Biochemist: The target is the putative anti-sigma-YlaC factor YlaD from Streptomyces.

Target sequence: MGDMLSIARAEIRRRDWAAIRCGCGLPASHLLDGLMEDVLTCAPAALAAMDKHAFEGPFLRDPAPAVAAVALGMLADGLTPRQASDVLWLMLQLAAGEGGDEDPDSSSLYARTFRVLRGGLTLVYREFLNNPWGSQEARELLEILEVDQSKHAFYEKFLRSTF

Starting minibinder: MKNKKFDKYSDESFIRNYNFVKDVVDFDAPKLSPPFLKWFKNRYEQLFGDIPDEELSPEVLELKDLMLAVIEKHQ

Structural biologist: The structures and binding outcomes here all come from computational prediction, not measurement.

Biochemist: Do V24A and N42Q together weaken or strengthen predicted binding?

Structural biologist: They weaken it sharply, leaving no reliable pose. In the starting design, binder Val24 rests on the target's Gly57–Pro58 loop, and binder Asn42 hydrogen-bonds to target Glu143. Alanine may be too small or glutamine too long. The starting design remains our template, the best so far.

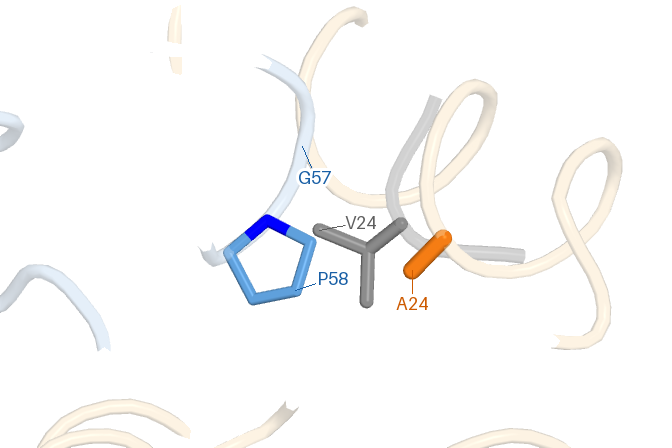
V24A overlaid on the template's pose near target Gly57 and Pro58, with the old side chain gray, the new one orange and target residues blue. Here and below, any dashes link polar atoms that lie close in one sampled model; a bond that most other predictions lack is treated as absent in the text.

Biochemist: Would the binder fare better or worse after L32I and Q46Y?

Structural biologist: Better, by prediction, so both enter the template. Binder Ile32 keeps leucine's contact with target Pro58, while Tyr46, on helix 3, trades a hydrogen bond to target Gln136 for packing against it. The ring may offer a broader surface, but the credit belongs to the pair.

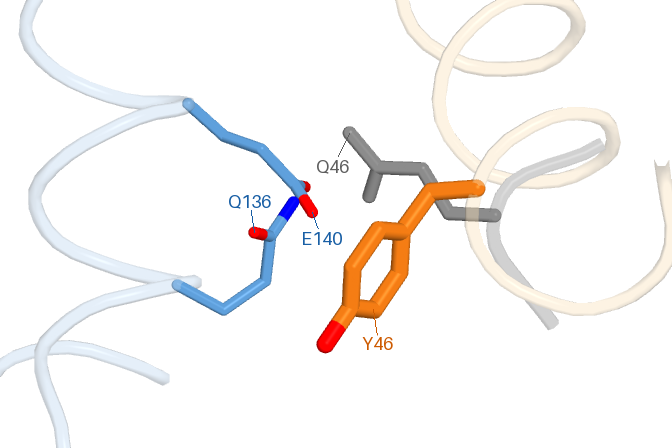
Q46Y beside target Gln136 and Glu140.

Biochemist: What is the expected outcome of F14Y with A29D?

Structural biologist: Binding is likely much impaired, and no trustworthy pose emerges. Binder Phe14 has no steady target contact, but Ala29, in a binder loop, touches target Phe59. A charge against that ring could be costly, though the hydroxyl at 14 might also disturb the binder's fold.

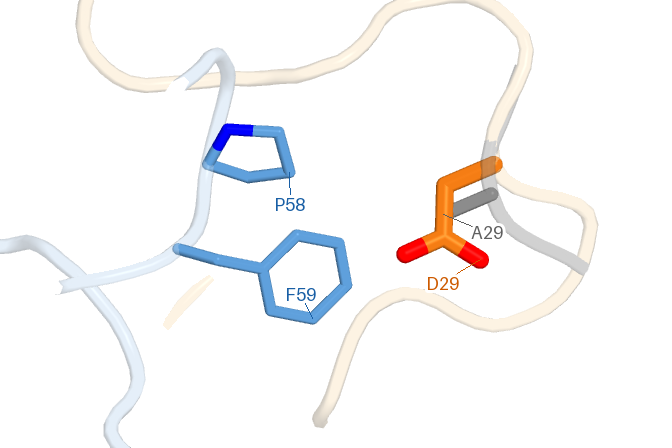
A29D overlaid on the template's pose near target Pro58 and Phe59.

Biochemist: Do F36V and R43W weaken or strengthen binding?

Structural biologist: They weaken it greatly in the prediction, and the placement becomes uncertain. Binder Phe36 packs against target Pro58 and Ala96, while binder Arg43 forms salt bridges with target Glu137 and Glu140. Valine shortens the reach and tryptophan removes the charge, so either could matter.

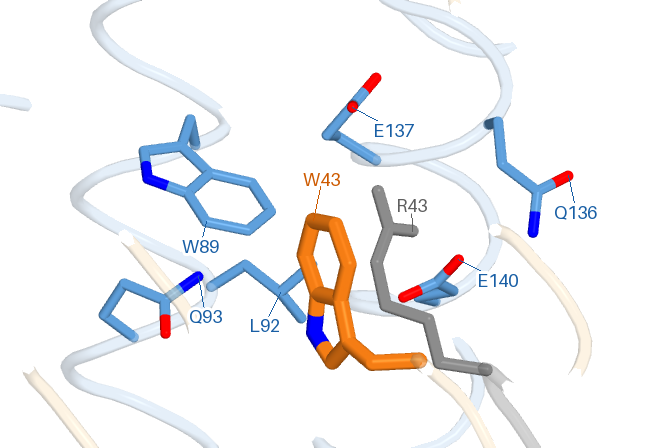
R43W overlaid on the template's pose near target Trp89, Glu137 and Glu140.

Biochemist: Is the binder better or worse with F36M alone?

Structural biologist: Better, as modelled, and it joins the template. Methionine keeps the contacts with target Pro58 and Ala96, and neighboring binder Pro35 gains packing on target Ala96 and Tyr110, though some contacts elsewhere go. A flexible hydrophobic chain may settle here more easily than a rigid ring.

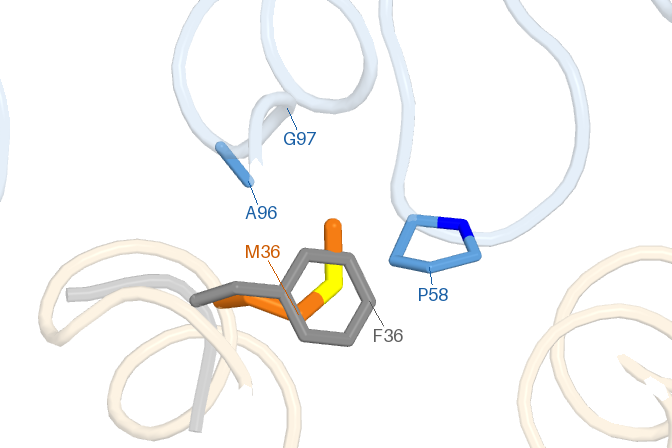
F36M beside target Pro58, Ala96 and Gly97.

Biochemist: What should we expect from R43Q?

Structural biologist: Likely weaker binding than the template's. The salt bridges to target Glu137 and Glu140 vanish, and glutamine only grazes Glu140. This acidic patch seems to need more than a neutral polar group.

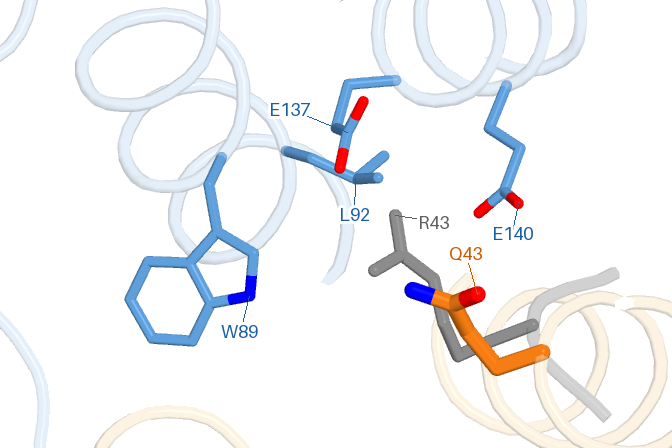
R43Q beside target Glu137 and Glu140.

Biochemist: Do Y9F and R16Y weaken or strengthen the interaction?

Structural biologist: They are predicted to weaken it severely, with no dependable pose. Binder Tyr9 lies against target Arg82 and Trp133. Binder Arg16, on helix 2, pairs with target Asp86 and leans on Trp89. Losing that charge is a plausible cause, but the missing hydroxyl at 9 can't be excluded.

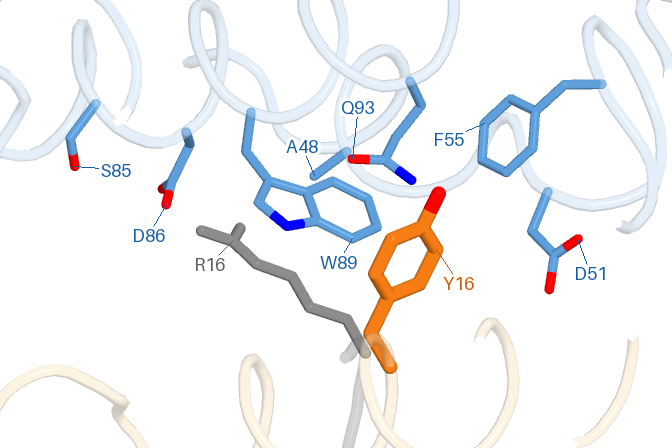
R16Y overlaid on the template's pose near target Asp86 and Trp89.

Biochemist: Would it bind better or worse after R16I?

Structural biologist: Worse, the model suggests. Isoleucine still packs on target Trp89 and adds Pro44, but has no salt bridge to Asp86. Hydrophobic contact apparently doesn't make up for the charge pair.

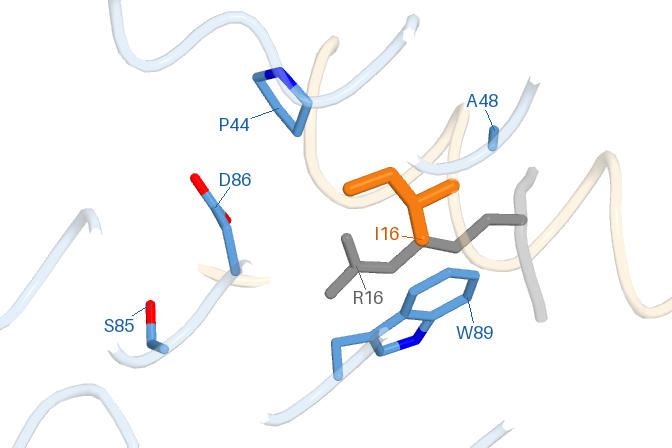
R16I beside target Pro44, Asp86 and Trp89.

Biochemist: What is the forecast for K8R with R43Y?

Structural biologist: Likely far weaker binding, without a credible pose. Binder Lys8, on helix 1, makes no lasting target contact, whereas tyrosine at 43 cannot form salt bridges with the target's glutamates. I suspect position 43, though this trial doesn't isolate it.

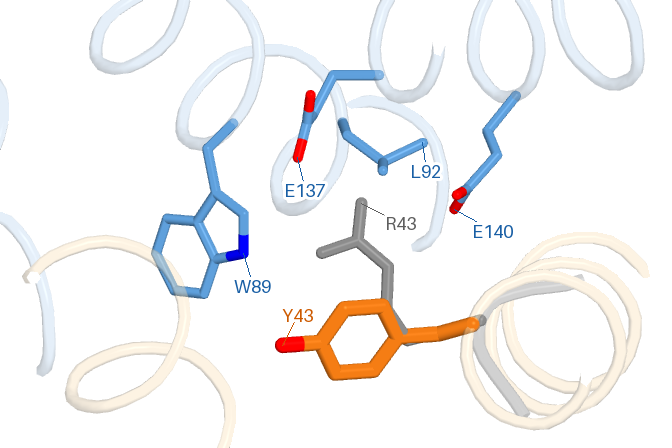
R43Y overlaid on the template's pose near target Glu137 and Glu140.

Biochemist: Do S13M and A29L weaken or strengthen binding?

Structural biologist: They strengthen it in the model, and both are carried forward. Binder Ser13 has no steady partner, but methionine reaches target Trp89. Binder Ala29 only brushes target Phe59 in the template, while leucine packs on both Pro58 and Phe59. Either added hydrophobic contact could explain the gain.

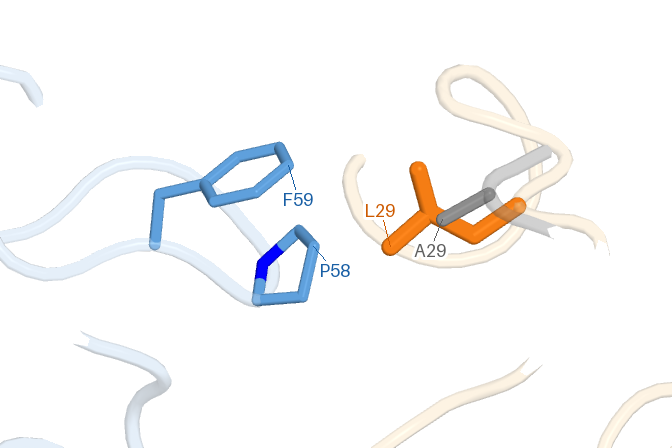
A29L beside target Pro58 and Phe59.

Biochemist: Better or worse with K4S and Y46E?

Structural biologist: Predicted to be worse. Binder position 4 has no steady target contact before or after. Binder Glu46 still packs on target Gln136, so contacts alone explain little. It may be unwelcome near the target's acidic residues, and the pair also makes the binder more negative.

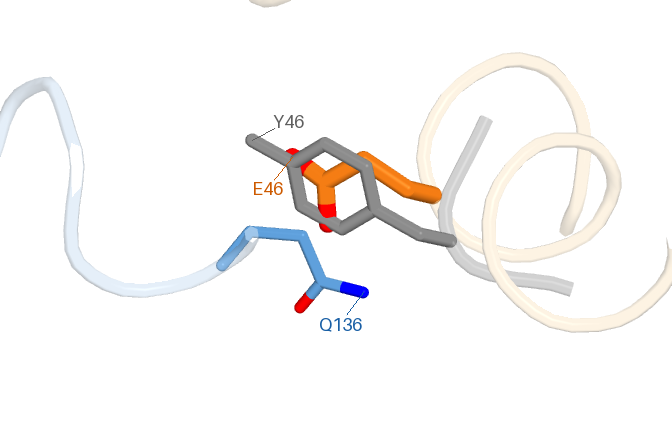
Y46E beside target Gln136.

Biochemist: What outcome is expected for N17D with F27P?

Structural biologist: Binding is likely far poorer, and the prediction finds no convincing arrangement. Binder Asn17 hydrogen-bonds to target Trp89, and binder Phe27 covers target Glu56, Pro58 and Phe59. Proline removes that ring and may distort helix 2, while aspartate adds a charge that could also hurt.

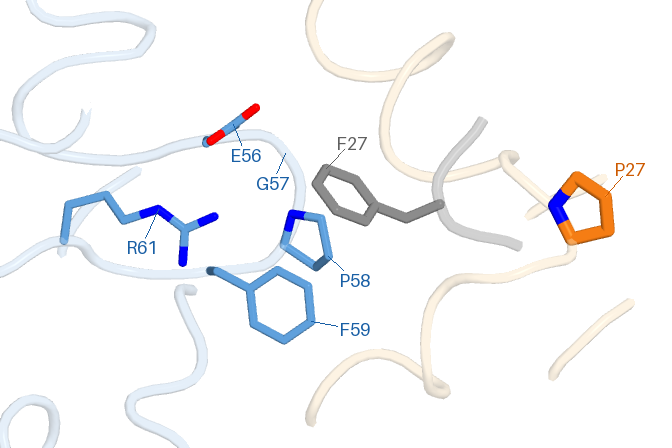
F27P overlaid on the template's pose near target Glu56, Pro58 and Phe59.

Biochemist: Does R43I weaken or strengthen binding?

Structural biologist: It weakens predicted binding a great deal. Isoleucine loses the salt bridges and packing with target Glu137 and Glu140, and scarcely reaches Gln136. Even distant binder Asp23 loses its salt bridge to target Lys52, hinting that Arg43 helps position the whole binder.

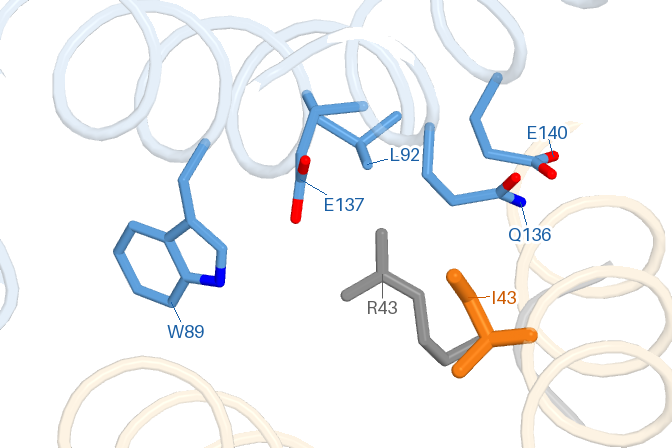
R43I beside target Gln136, Glu137 and Glu140.

Biochemist: Would L29A and Y46Q leave it better or worse?

Structural biologist: Worse, according to the prediction. Both restore starting residues. Binder Ala29 only skims target Pro58 and Phe59, and binder Gln46 hardly meets target Gln136. That fits a preference for larger side chains, without showing which position matters more.

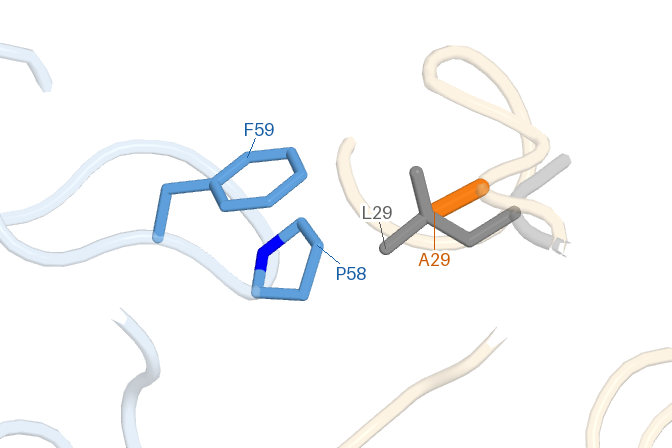
L29A beside target Pro58 and Phe59.

Biochemist: What do you expect of I32N?

Structural biologist: Likely impaired binding. Binder Ile32 only grazes target Glu98, and asparagine just brushes Asp101. However, binder Leu29 loses its packing on target Phe59, and binder Ser33 its backbone hydrogen bond to Glu98. A hydrophobic residue at 32 may keep this binder loop in shape.

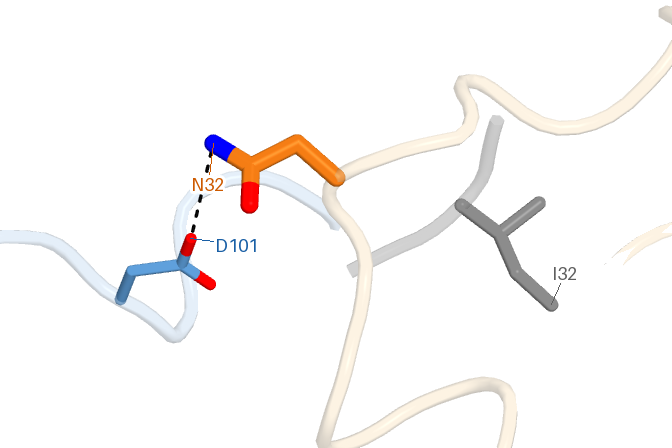
I32N near target Asp101, with the old binder overlaid on the new pose.

Biochemist: Does R43M weaken or strengthen binding?

Structural biologist: It weakens it, as computed. Methionine packs on target Gln136 but gives up the salt bridges to Glu137 and Glu140. A long, flexible chain seems insufficient without the positive charge.

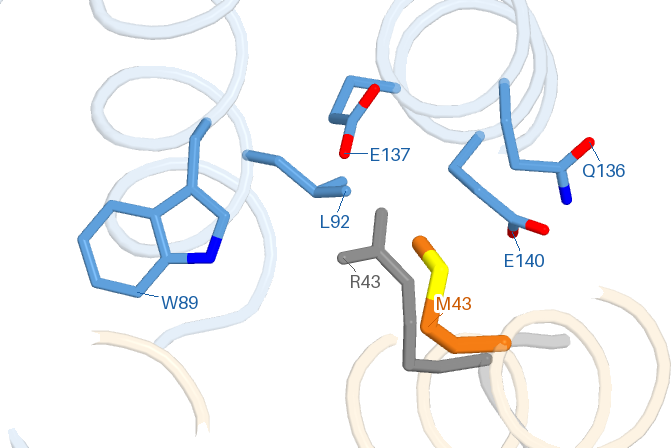
R43M beside target Gln136, Glu137 and Glu140.

Biochemist: Better or worse after K4R?

Structural biologist: Neither, as predicted binding is about the same, so the template keeps Lys4. The change preserves charge, and neither side chain steadily touches the target.

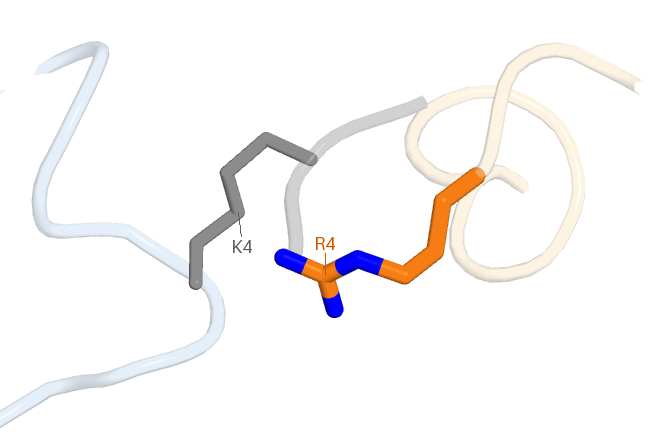
K4R with the old binder overlaid on the new pose and no target residue close enough to draw.

Biochemist: What is the expected outcome of W39F?

Structural biologist: Binding is likely improved, and the change is kept. On the binder's helix 3, phenylalanine retains packing on target Leu92 and Ala96, gives up tryptophan's contact and hydrogen bond with Gln93, and gains Trp89. Binder Arg43 now reaches Trp89 too, while binder Asn17 and Phe20 lose it. The smaller ring may fit this hydrophobic patch more snugly.

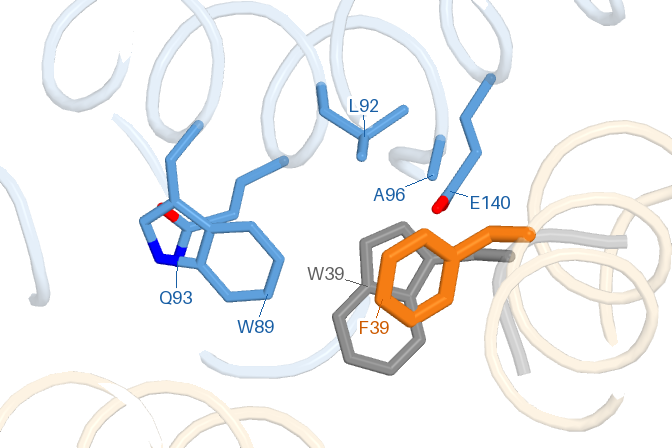
W39F beside target Trp89, Leu92, Gln93 and Ala96.

Biochemist: Which design is best overall?

Structural biologist: The one carrying S13M, A29L, L32I, F36M, W39F and Q46Y. It is predicted to bind far better than the start, with a confidently modelled interface.

Its sequence: MKNKKFDKYSDEMFIRNYNFVKDVVDFDLPKISPPMLKFFKNRYEYLFGDIPDEELSPEVLELKDLMLAVIEKHQ

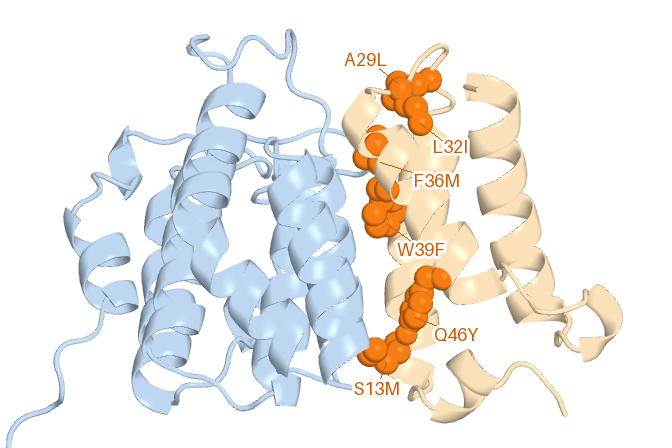
The whole final complex, with the target pale blue, the binder pale orange and side chains that differ from the start as orange spheres.

Biochemist: So what does this target want from a binder?

Structural biologist: The predictions favor hydrophobic packing flanked by positive charges. Binder Arg16 pairs with target Asp86, and binder Arg43 with target Glu137 and Glu140. Every design replacing either arginine fares worse.

Binder Phe20, Val24, Phe27 and Leu29 cover the target's loop from Phe55 to Phe59. Flexible Met36 spans target Pro58 and Ala96, and phenylalanine is preferred to tryptophan at 39, against target Trp89, Leu92 and Ala96. Hydrophobic Ile32 seems to support the binder loop that meets target Glu98. Binder Met13, Leu29 and Tyr46 look useful, though each arrives alongside another change.

The predictions argue against uncharged residues at binder positions 16 and 43, and against asparagine at 32. More tentatively, since the evidence comes from paired changes, they disfavor acids at 29 or 46, proline at 27, and small side chains at 24, 29 or 36.